# A nanobody against lysozyme: reading the interface

This site on lysozyme mixes glycine-rich loops, whose backbone lies open to hydrogen bonding, with acidic, basic and hydrophobic side chains. A binder has to cover that surface while replacing the hydrogen bonds it makes with water. Every structure here, and every gain, loss or tie, is computed rather than measured.

Lysozyme target: MPPGELRMGDLGLDLIRHFEGFESEAYQDSVGVWTIGYGHTSNVRSGMVVTDGEAAQLLRGDVRDSAVAVQRRVEVPMLQQEFDALVSWTFNLGQGNLKASTLLKELNAGEHGKVPNEMRRWTRAGGEILDGLVRRRNSEANLWATGELKFDA

Starting nanobody: QVQLQESGGGLVQAGGSLRLSCAASGTILSEFETGWYRQAPGKERELVASILGRHIRNYADSVKGRFTISRDNAKNTVYLQMNSLKPEDTAVYYCAVPRGPWGFYSGDYSYWGQGTQVTVSS

Modelled complex:
């Protein structure tokens, strides 16, 4: 399917929700940023409360820019599961990293089979491997390859 | 053309605080990893703190609990809040987008600022 016809599906959103976690009441993160739901920060203030359904709606909005970036940057047909996995990856790491990645270069050369391993390479922040990123990349790579959600312990 | 401009360095007494700023043009910092690095005389350049994507942050062990990296997306600016400063924190501090050809980038996109001196007197 052409990337421009794809939209973020439920499996991709479920993957993000698993790793972002849910908070019904607004809290400040380690740098004082007001946060609620599944990592939502826009227009959040002390005392705000959301239901799971409201938090899911906020997440759909937060994902939109990453979904658009994937639609615009990928030049080859994709499966729905591949789109969902890459949007999750882009949402977590940033669309500039998508643009600059060997992952995107290989995908646009038609090398869909190389993408899971390219995803798994993105496990570092500040040069240090972070276990949470390892687990998240593995779930994204598995969704890409198999169409199934699998979460490591 | 990417440009990174650090500011906020200076001389401060031990126990004091400074806030460094890194303003960027020609790139959008929220779309990449941005980091603060430092180099003291006679030492290798080392990571101080990094911010990646939406929420991912990492800190060198020597600064955990004292330094905080943050980003203002509207101003395209990354900050380093440095509290409880020690003489050992004395260094030139660099803002960087350290994108190199290290296995997962399709080219060398690394950009570095000129550095700002931080001196902590005892």
């Amino acid at each position: 399917m052409p990337p421009g016809e794809l939209r973020m599906g439920d499996l991709g959103l479920d993957l993000i929700r698993h790793f972002e976690g849910f908070e019904s009441e607004a809290y400040q993160d380690s740098v004082g940023v007001w946060t609620i739901g599944y990592g939502h920060t826009s227009n959040v203030r002390s005392g705000m409360v959301v239901t799971d359904g409201e938090a899911a709606q906020l997440l759909r909005g937060d994902v939109r820019d990453s979904a658009v970036a994937v639609q615009r940057r990928v030049e080859v047909p994709m499966l729905q599961q591949e789109f969902d996995a890459l949007v999750s990856w882009t949402f977590n790491l940033g669309q500039g990293n998508l643009k600059a990645s060997t992952l995107l270069k290989e995908l646009n050369a038609g090398e869909h089979g190389k993408v899971p391993n390219e995803m798994r390479r993105w496990t570092r922040a500040g040069g240090e491997i972070l276990d949470g990123l390892v687990r998240r990349r593995n779930s994204e790579a598995n969704l890409w390859a198999t169409g199934e959600l699998k979460f490591d312990a | 053309q990417v440009q990174l401009q650090e500011s906020g360095g200076g001389l401060v007494q031990a126990g004091g605080s400074l806030r460094l700023s890194c303003a960027a043009s020609g790139t959008i910092l929220s779309e990449f990893e941005t980091g603060w690095y430092r180099q003291a005389p006679g030492k290798e350049r080392e990571l101080v703190a990094s911010i990646l994507g939406r929420h991912i942050r990492n800190y060198a062990d020597s600064v955990k609990g004292r330094f905080t990296i943050s980003r203002d997306n509207a101003k395209n600016t990354v900050y380093l809040q440095m509290n409880s400063l020690k003489p050992e924190d004395t260094a030139v501090y660099y803002c960087a987008v350290p994108r190199g050809p290290w296995g997962f980038y399709s080219g060398d996109y690394s950009y570095w600022g000129q550095g700002t001196q931080v001196t902590v007197s005892s």

Numbering runs sequentially along each chain, without an antibody scheme. Each variant is compared with the parent sequence, meaning the best design so far.

## CDR3 and the approaches to the 120s loop

N58Y+F104H sharply reduces predicted target engagement. In the parent sequence, binder N58 hydrogen-bonds to target E128 and the A125 backbone, while binder F104 lies against target R121 and W122. The variant has no reliable pose, and neither change can be blamed individually.

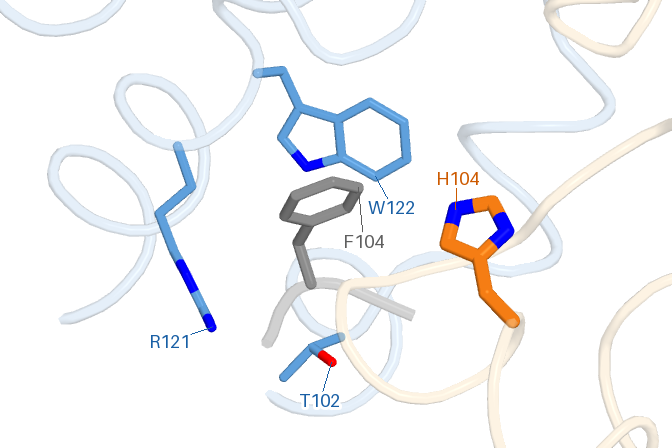
F104H overlaid on the earlier pose near target T102, R121 and W122, with the old side chain gray, the new one orange and target residues blue. These views use one predicted model apiece and draw its polar contacts as dashes; the text goes by what most predictions agree on, which may be fewer bonds.

Variant W102D behaves as an improved binder in the model and becomes the parent sequence. The tryptophan has no stable contact, whereas the aspartate hydrogen-bonds to target T102 and forms a salt bridge with target R121. A carboxylate probably suits this basic patch, enough to offset binder Y105 leaving target W122.

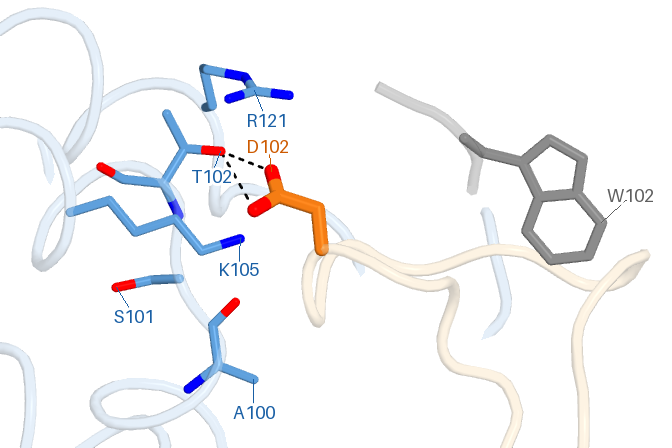
W102D near target T102, K105 and R121, with the old binder overlaid on the new pose.

The E33P+G103D pair severely compromises predicted affinity. Binder E33 normally hydrogen-bonds to the target G126 backbone, and binder G103 only grazes target W122. Proline cannot supply that side-chain bond, but with two changes and no dependable pose, the cause stays open.

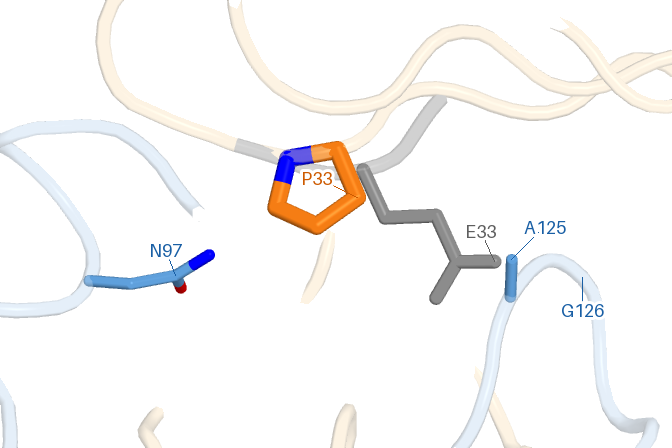
E33P near target N97, A125 and G126.

If G103L is made, the binder is expected to bind about equally well, and the parent sequence stays. The glycine's marginal contact with target W122 disappears, and leucine finds no lasting partner. The position evidently need not be glycine.

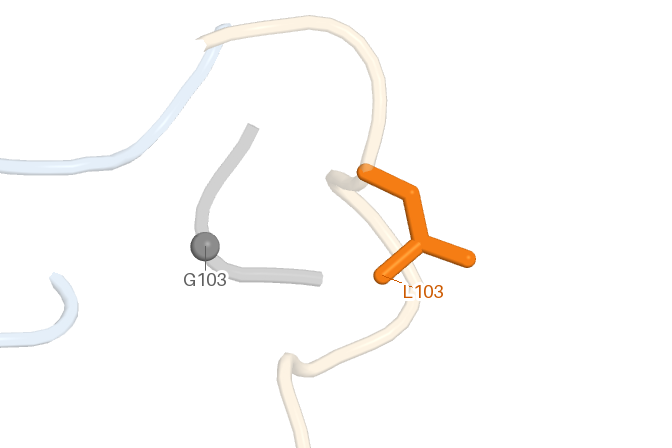
G103L, with the old binder overlaid on the new pose and no target residue close enough to draw.

## CDR1 and CDR2 against the target backbone

The predicted effect of F32Y on engagement is negligible, so it is not kept. Either ring rests on target G96, and the added hydroxyl picks up no hydrogen bond to the target.

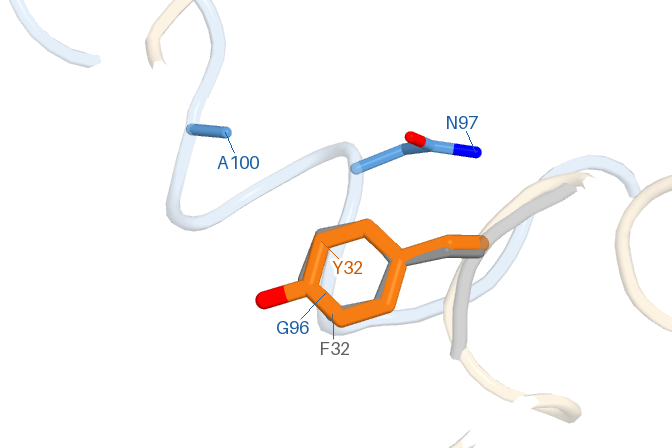
F32Y near target G96, N97 and A100.

Variant N58T+Y105R is modelled as a better binder, and both changes carry forward. Threonine gives up the asparagine's hydrogen bonds to target A125 and E128 and instead packs against A125 and G126. Neither residue at binder position 105 has a steady contact, and binder R54 loses its bonds to target D62 and N92. A compact side chain may fit well at 58, but the credit cannot be divided.

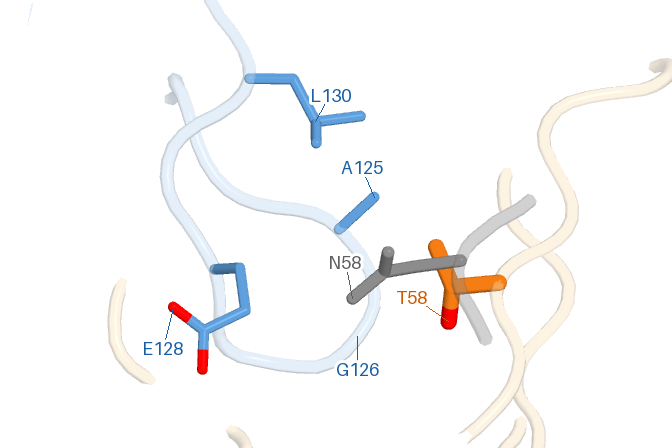
N58T near target A125, G126, E128 and L130.

The G53T change cuts predicted affinity steeply. Threonine, like glycine, only brushes target N92, but neighbouring binder R54 leaves target F91 and gains contacts with T35 and T41. My inference is that a side chain at 53 disturbs how CDR2 sits.

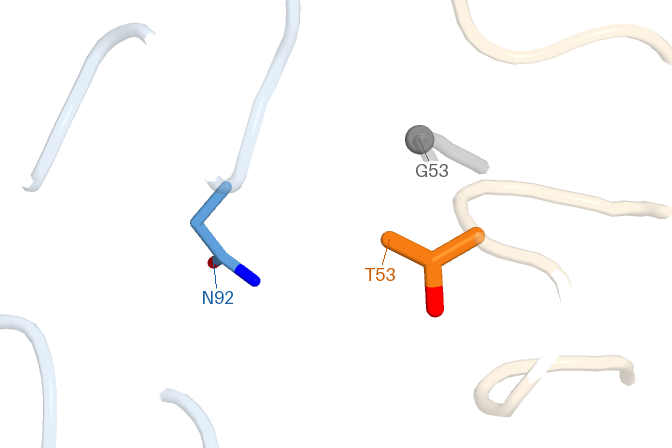
G53T beside target N92.

With I56W, the binder is expected to bind far worse. Isoleucine lightly touches target N92, A125, L130 and L133. Tryptophan packs against L130, G132 and L133, and binder R54 regains target D62. These added contacts do not explain the loss, though the large ring may be awkward to accommodate.

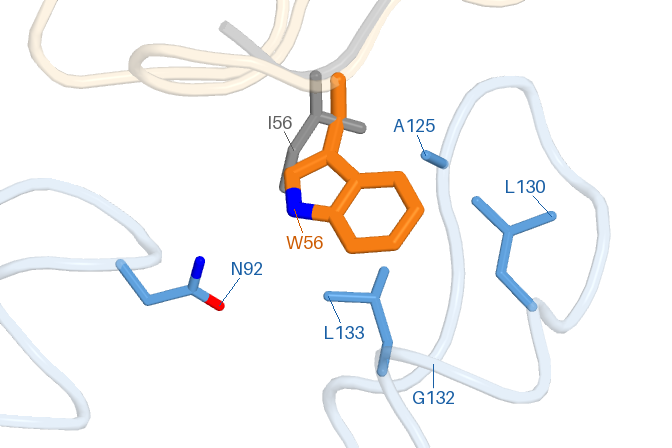
I56W among target N92, A125, L130, G132 and L133.

E33F greatly reduces modelled engagement and leaves no trustworthy pose. Phenylalanine cannot reproduce the glutamate's hydrogen bond to the target G126 backbone. This change stands alone, and together with the proline-containing variant it suggests that position 33 needs its polar group.

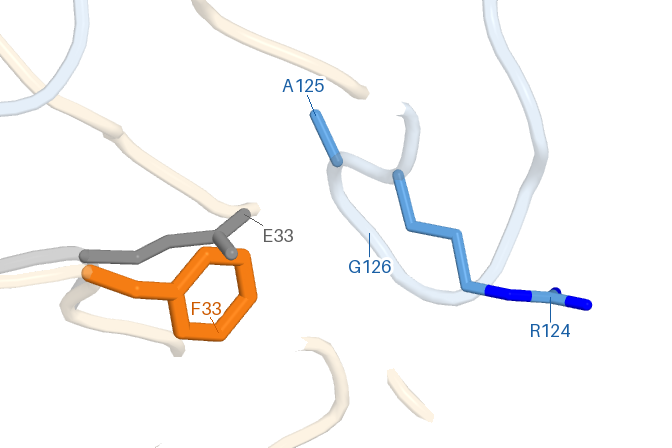
E33F near target R124, A125 and G126.

## The flanks of CDR3 and the CDR2 strands

Variant R99V+Y109D is a stronger predicted binder and becomes the parent sequence. Neither original residue holds a steady contact. Valine just reaches target A100, aspartate finds no partner, and binder R54 recovers its salt bridge with target D62. Making CDR3 more negative might help near the target's arginines, but the contacts give no clear account.

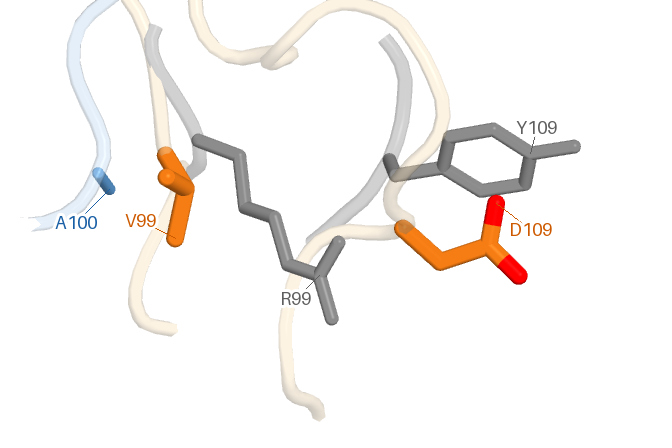
R99V+Y109D, with target A100.

The G107D+S110L pair badly compromises predicted affinity. Neither position engages the target steadily, before or after. Elsewhere, binder R54 and H55 stop packing on target G39 and binder F32 leaves target N97, while a few other contacts form. The effect is presumably indirect.

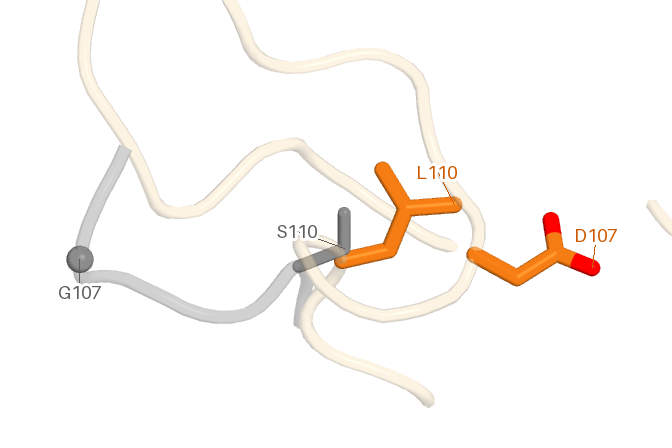
G107D+S110L, with the old binder overlaid on the new pose and no target residue close enough to draw.

If S50R+R57K is made, the binder is predicted to bind much worse. In the parent sequence, binder S50 hydrogen-bonds to the target G126 backbone, and binder R57 pairs with target D29 while lying against V31. Arginine may crowd the serine's site, and lysine keeps the charge but loses the flat guanidinium. Without a credible pose, either could be responsible.

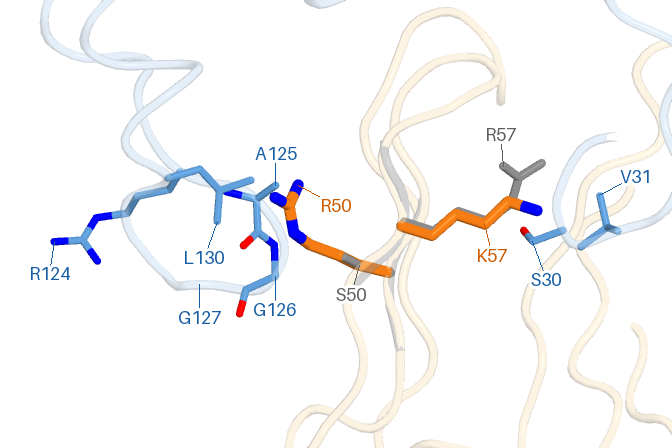
S50R+R57K overlaid on the earlier pose near target V31, R124, A125 and G126.

G107D alone leaves modelled engagement comparable to the parent sequence, which is retained. Position 107 still has no steady partner, although binder D102 loses a salt bridge, by now made with target R124. The earlier loss therefore points to S110L or to the combination.

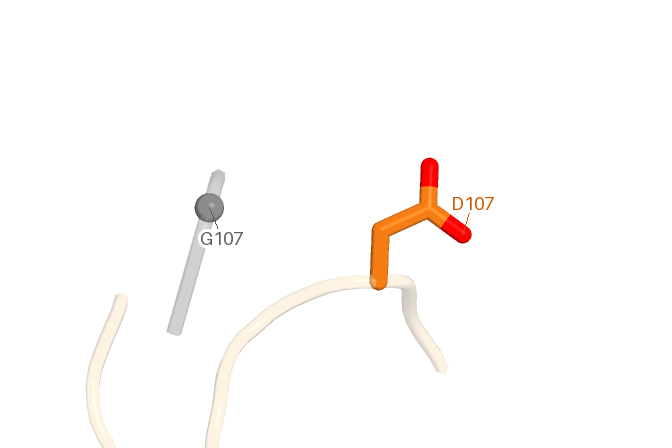
G107D, with the old binder overlaid on the new pose and no target residue within drawing range.

Variant R105N+D109Y behaves as a roughly equivalent binder in the prediction and is not adopted. Asparagine adds a hydrogen bond to the target G127 backbone, the restored tyrosine has no stable contact, and binder F32 leaves target N97. Neither charge seems essential, at least when both go together.

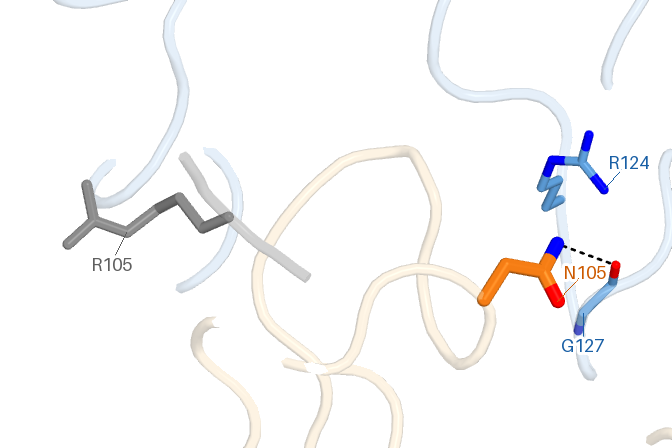
R105N near target R124 and G127, with the old binder overlaid on the new pose.

## Around target residues 91 to 97

The G53E change strongly lowers predicted affinity. Where glycine only skims target N92, glutamate presses against N92, L93 and G94. Binder R54 meanwhile loses its salt bridge to target E20, its hydrogen bond to the Y38 backbone and its packing on G39. As with threonine, filling position 53 appears to dislodge the arginine next door.

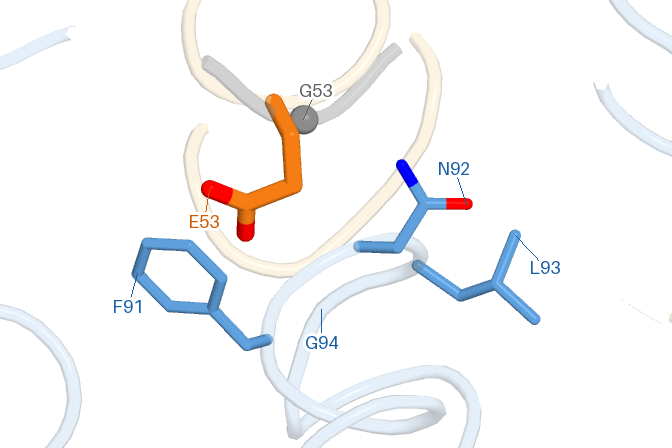
G53E near target F91, N92, L93 and G94.

With E31Q+F32T, the binder is expected to bind worse. Glutamine preserves the packing on target Q95 and the backbone bonds to G96 and N97. Threonine trades the ring's packing on G96 and N97 for a hydrogen bond to N97, and binder L52 shifts from target L93 to A125. Losing the ring is a plausible cause, since tyrosine is tolerated, but the lost charge at 31 could also matter.

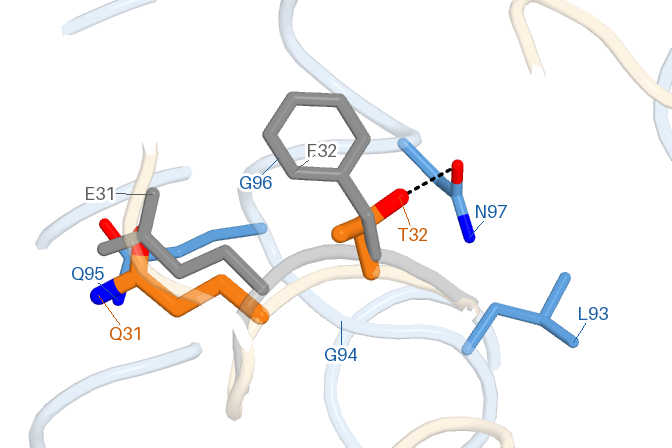
E31Q+F32T near target Q95, G96 and N97.

The predicted effect of I56V+G100W is a large drop in engagement. Valine keeps the isoleucine's light contacts. Binder G100 barely reaches target N97 and W122, whereas tryptophan lies across target R124, G126 and G127. Binder P101 loses target R121, T58 loses G126, and F32 loses N97. The bulky ring is the likelier cause, though it is not tested alone.

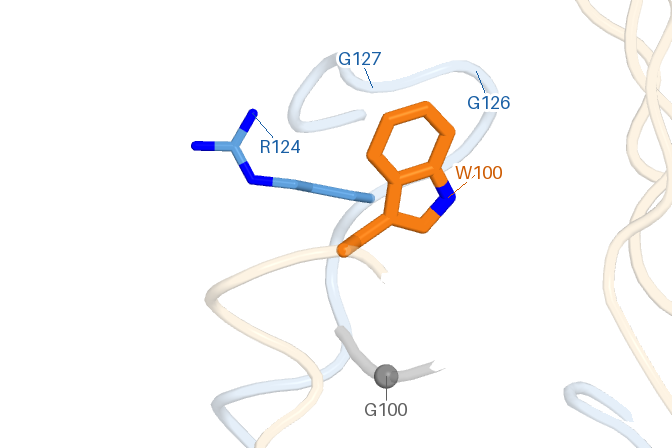
G100W near target R124, G126 and G127, with the old binder overlaid on the new pose.

## What this surface asks of a binder

The best design carries N58T, R99V, W102D, Y105R and Y109D. Its predicted binding is far better than the starting nanobody's, and its interface is modelled with confidence.

Final nanobody: QVQLQESGGGLVQAGGSLRLSCAASGTILSEFETGWYRQAPGKERELVASILGRHIRTYADSVKGRFTISRDNAKNTVYLQMNSLKPEDTAVYYCAVPVGPDGFRSGDDSYWGQGTQVTVSS

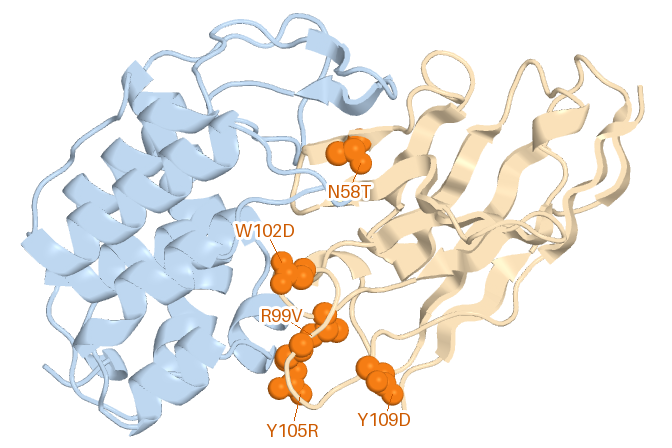
The final complex, with the target pale blue, the binder pale orange and side chains that differ from the start as orange spheres.

The predictions favor a CDR2 that meets the target's acids with arginine. Binder R54 pairs with target E20 and D62 and bonds to the Y38 and G39 backbone, while binder R57 pairs with target D29. Binder G53 is best left without a side chain, and isoleucine is preferred to tryptophan at 56.

Around target G126, they favor the hydrogen-bonding binder residues E33 and S50, with compact T58 packed alongside. In CDR1, binder E31 contributes backbone bonds to target G96 and N97, and either phenylalanine or tyrosine serves at 32. In CDR3, binder P101 rests on target R121 and W122, and an aspartate at 102, the only gain traced to a single change, complements the nearby target arginines.

The changes to avoid are side chains at 53, large rings at 33 and 56, and probably bulk at 50, 100 and 110. On this surface, added contacts often accompany weaker predicted binding, so each change should also be judged by what happens to its neighbours' interactions.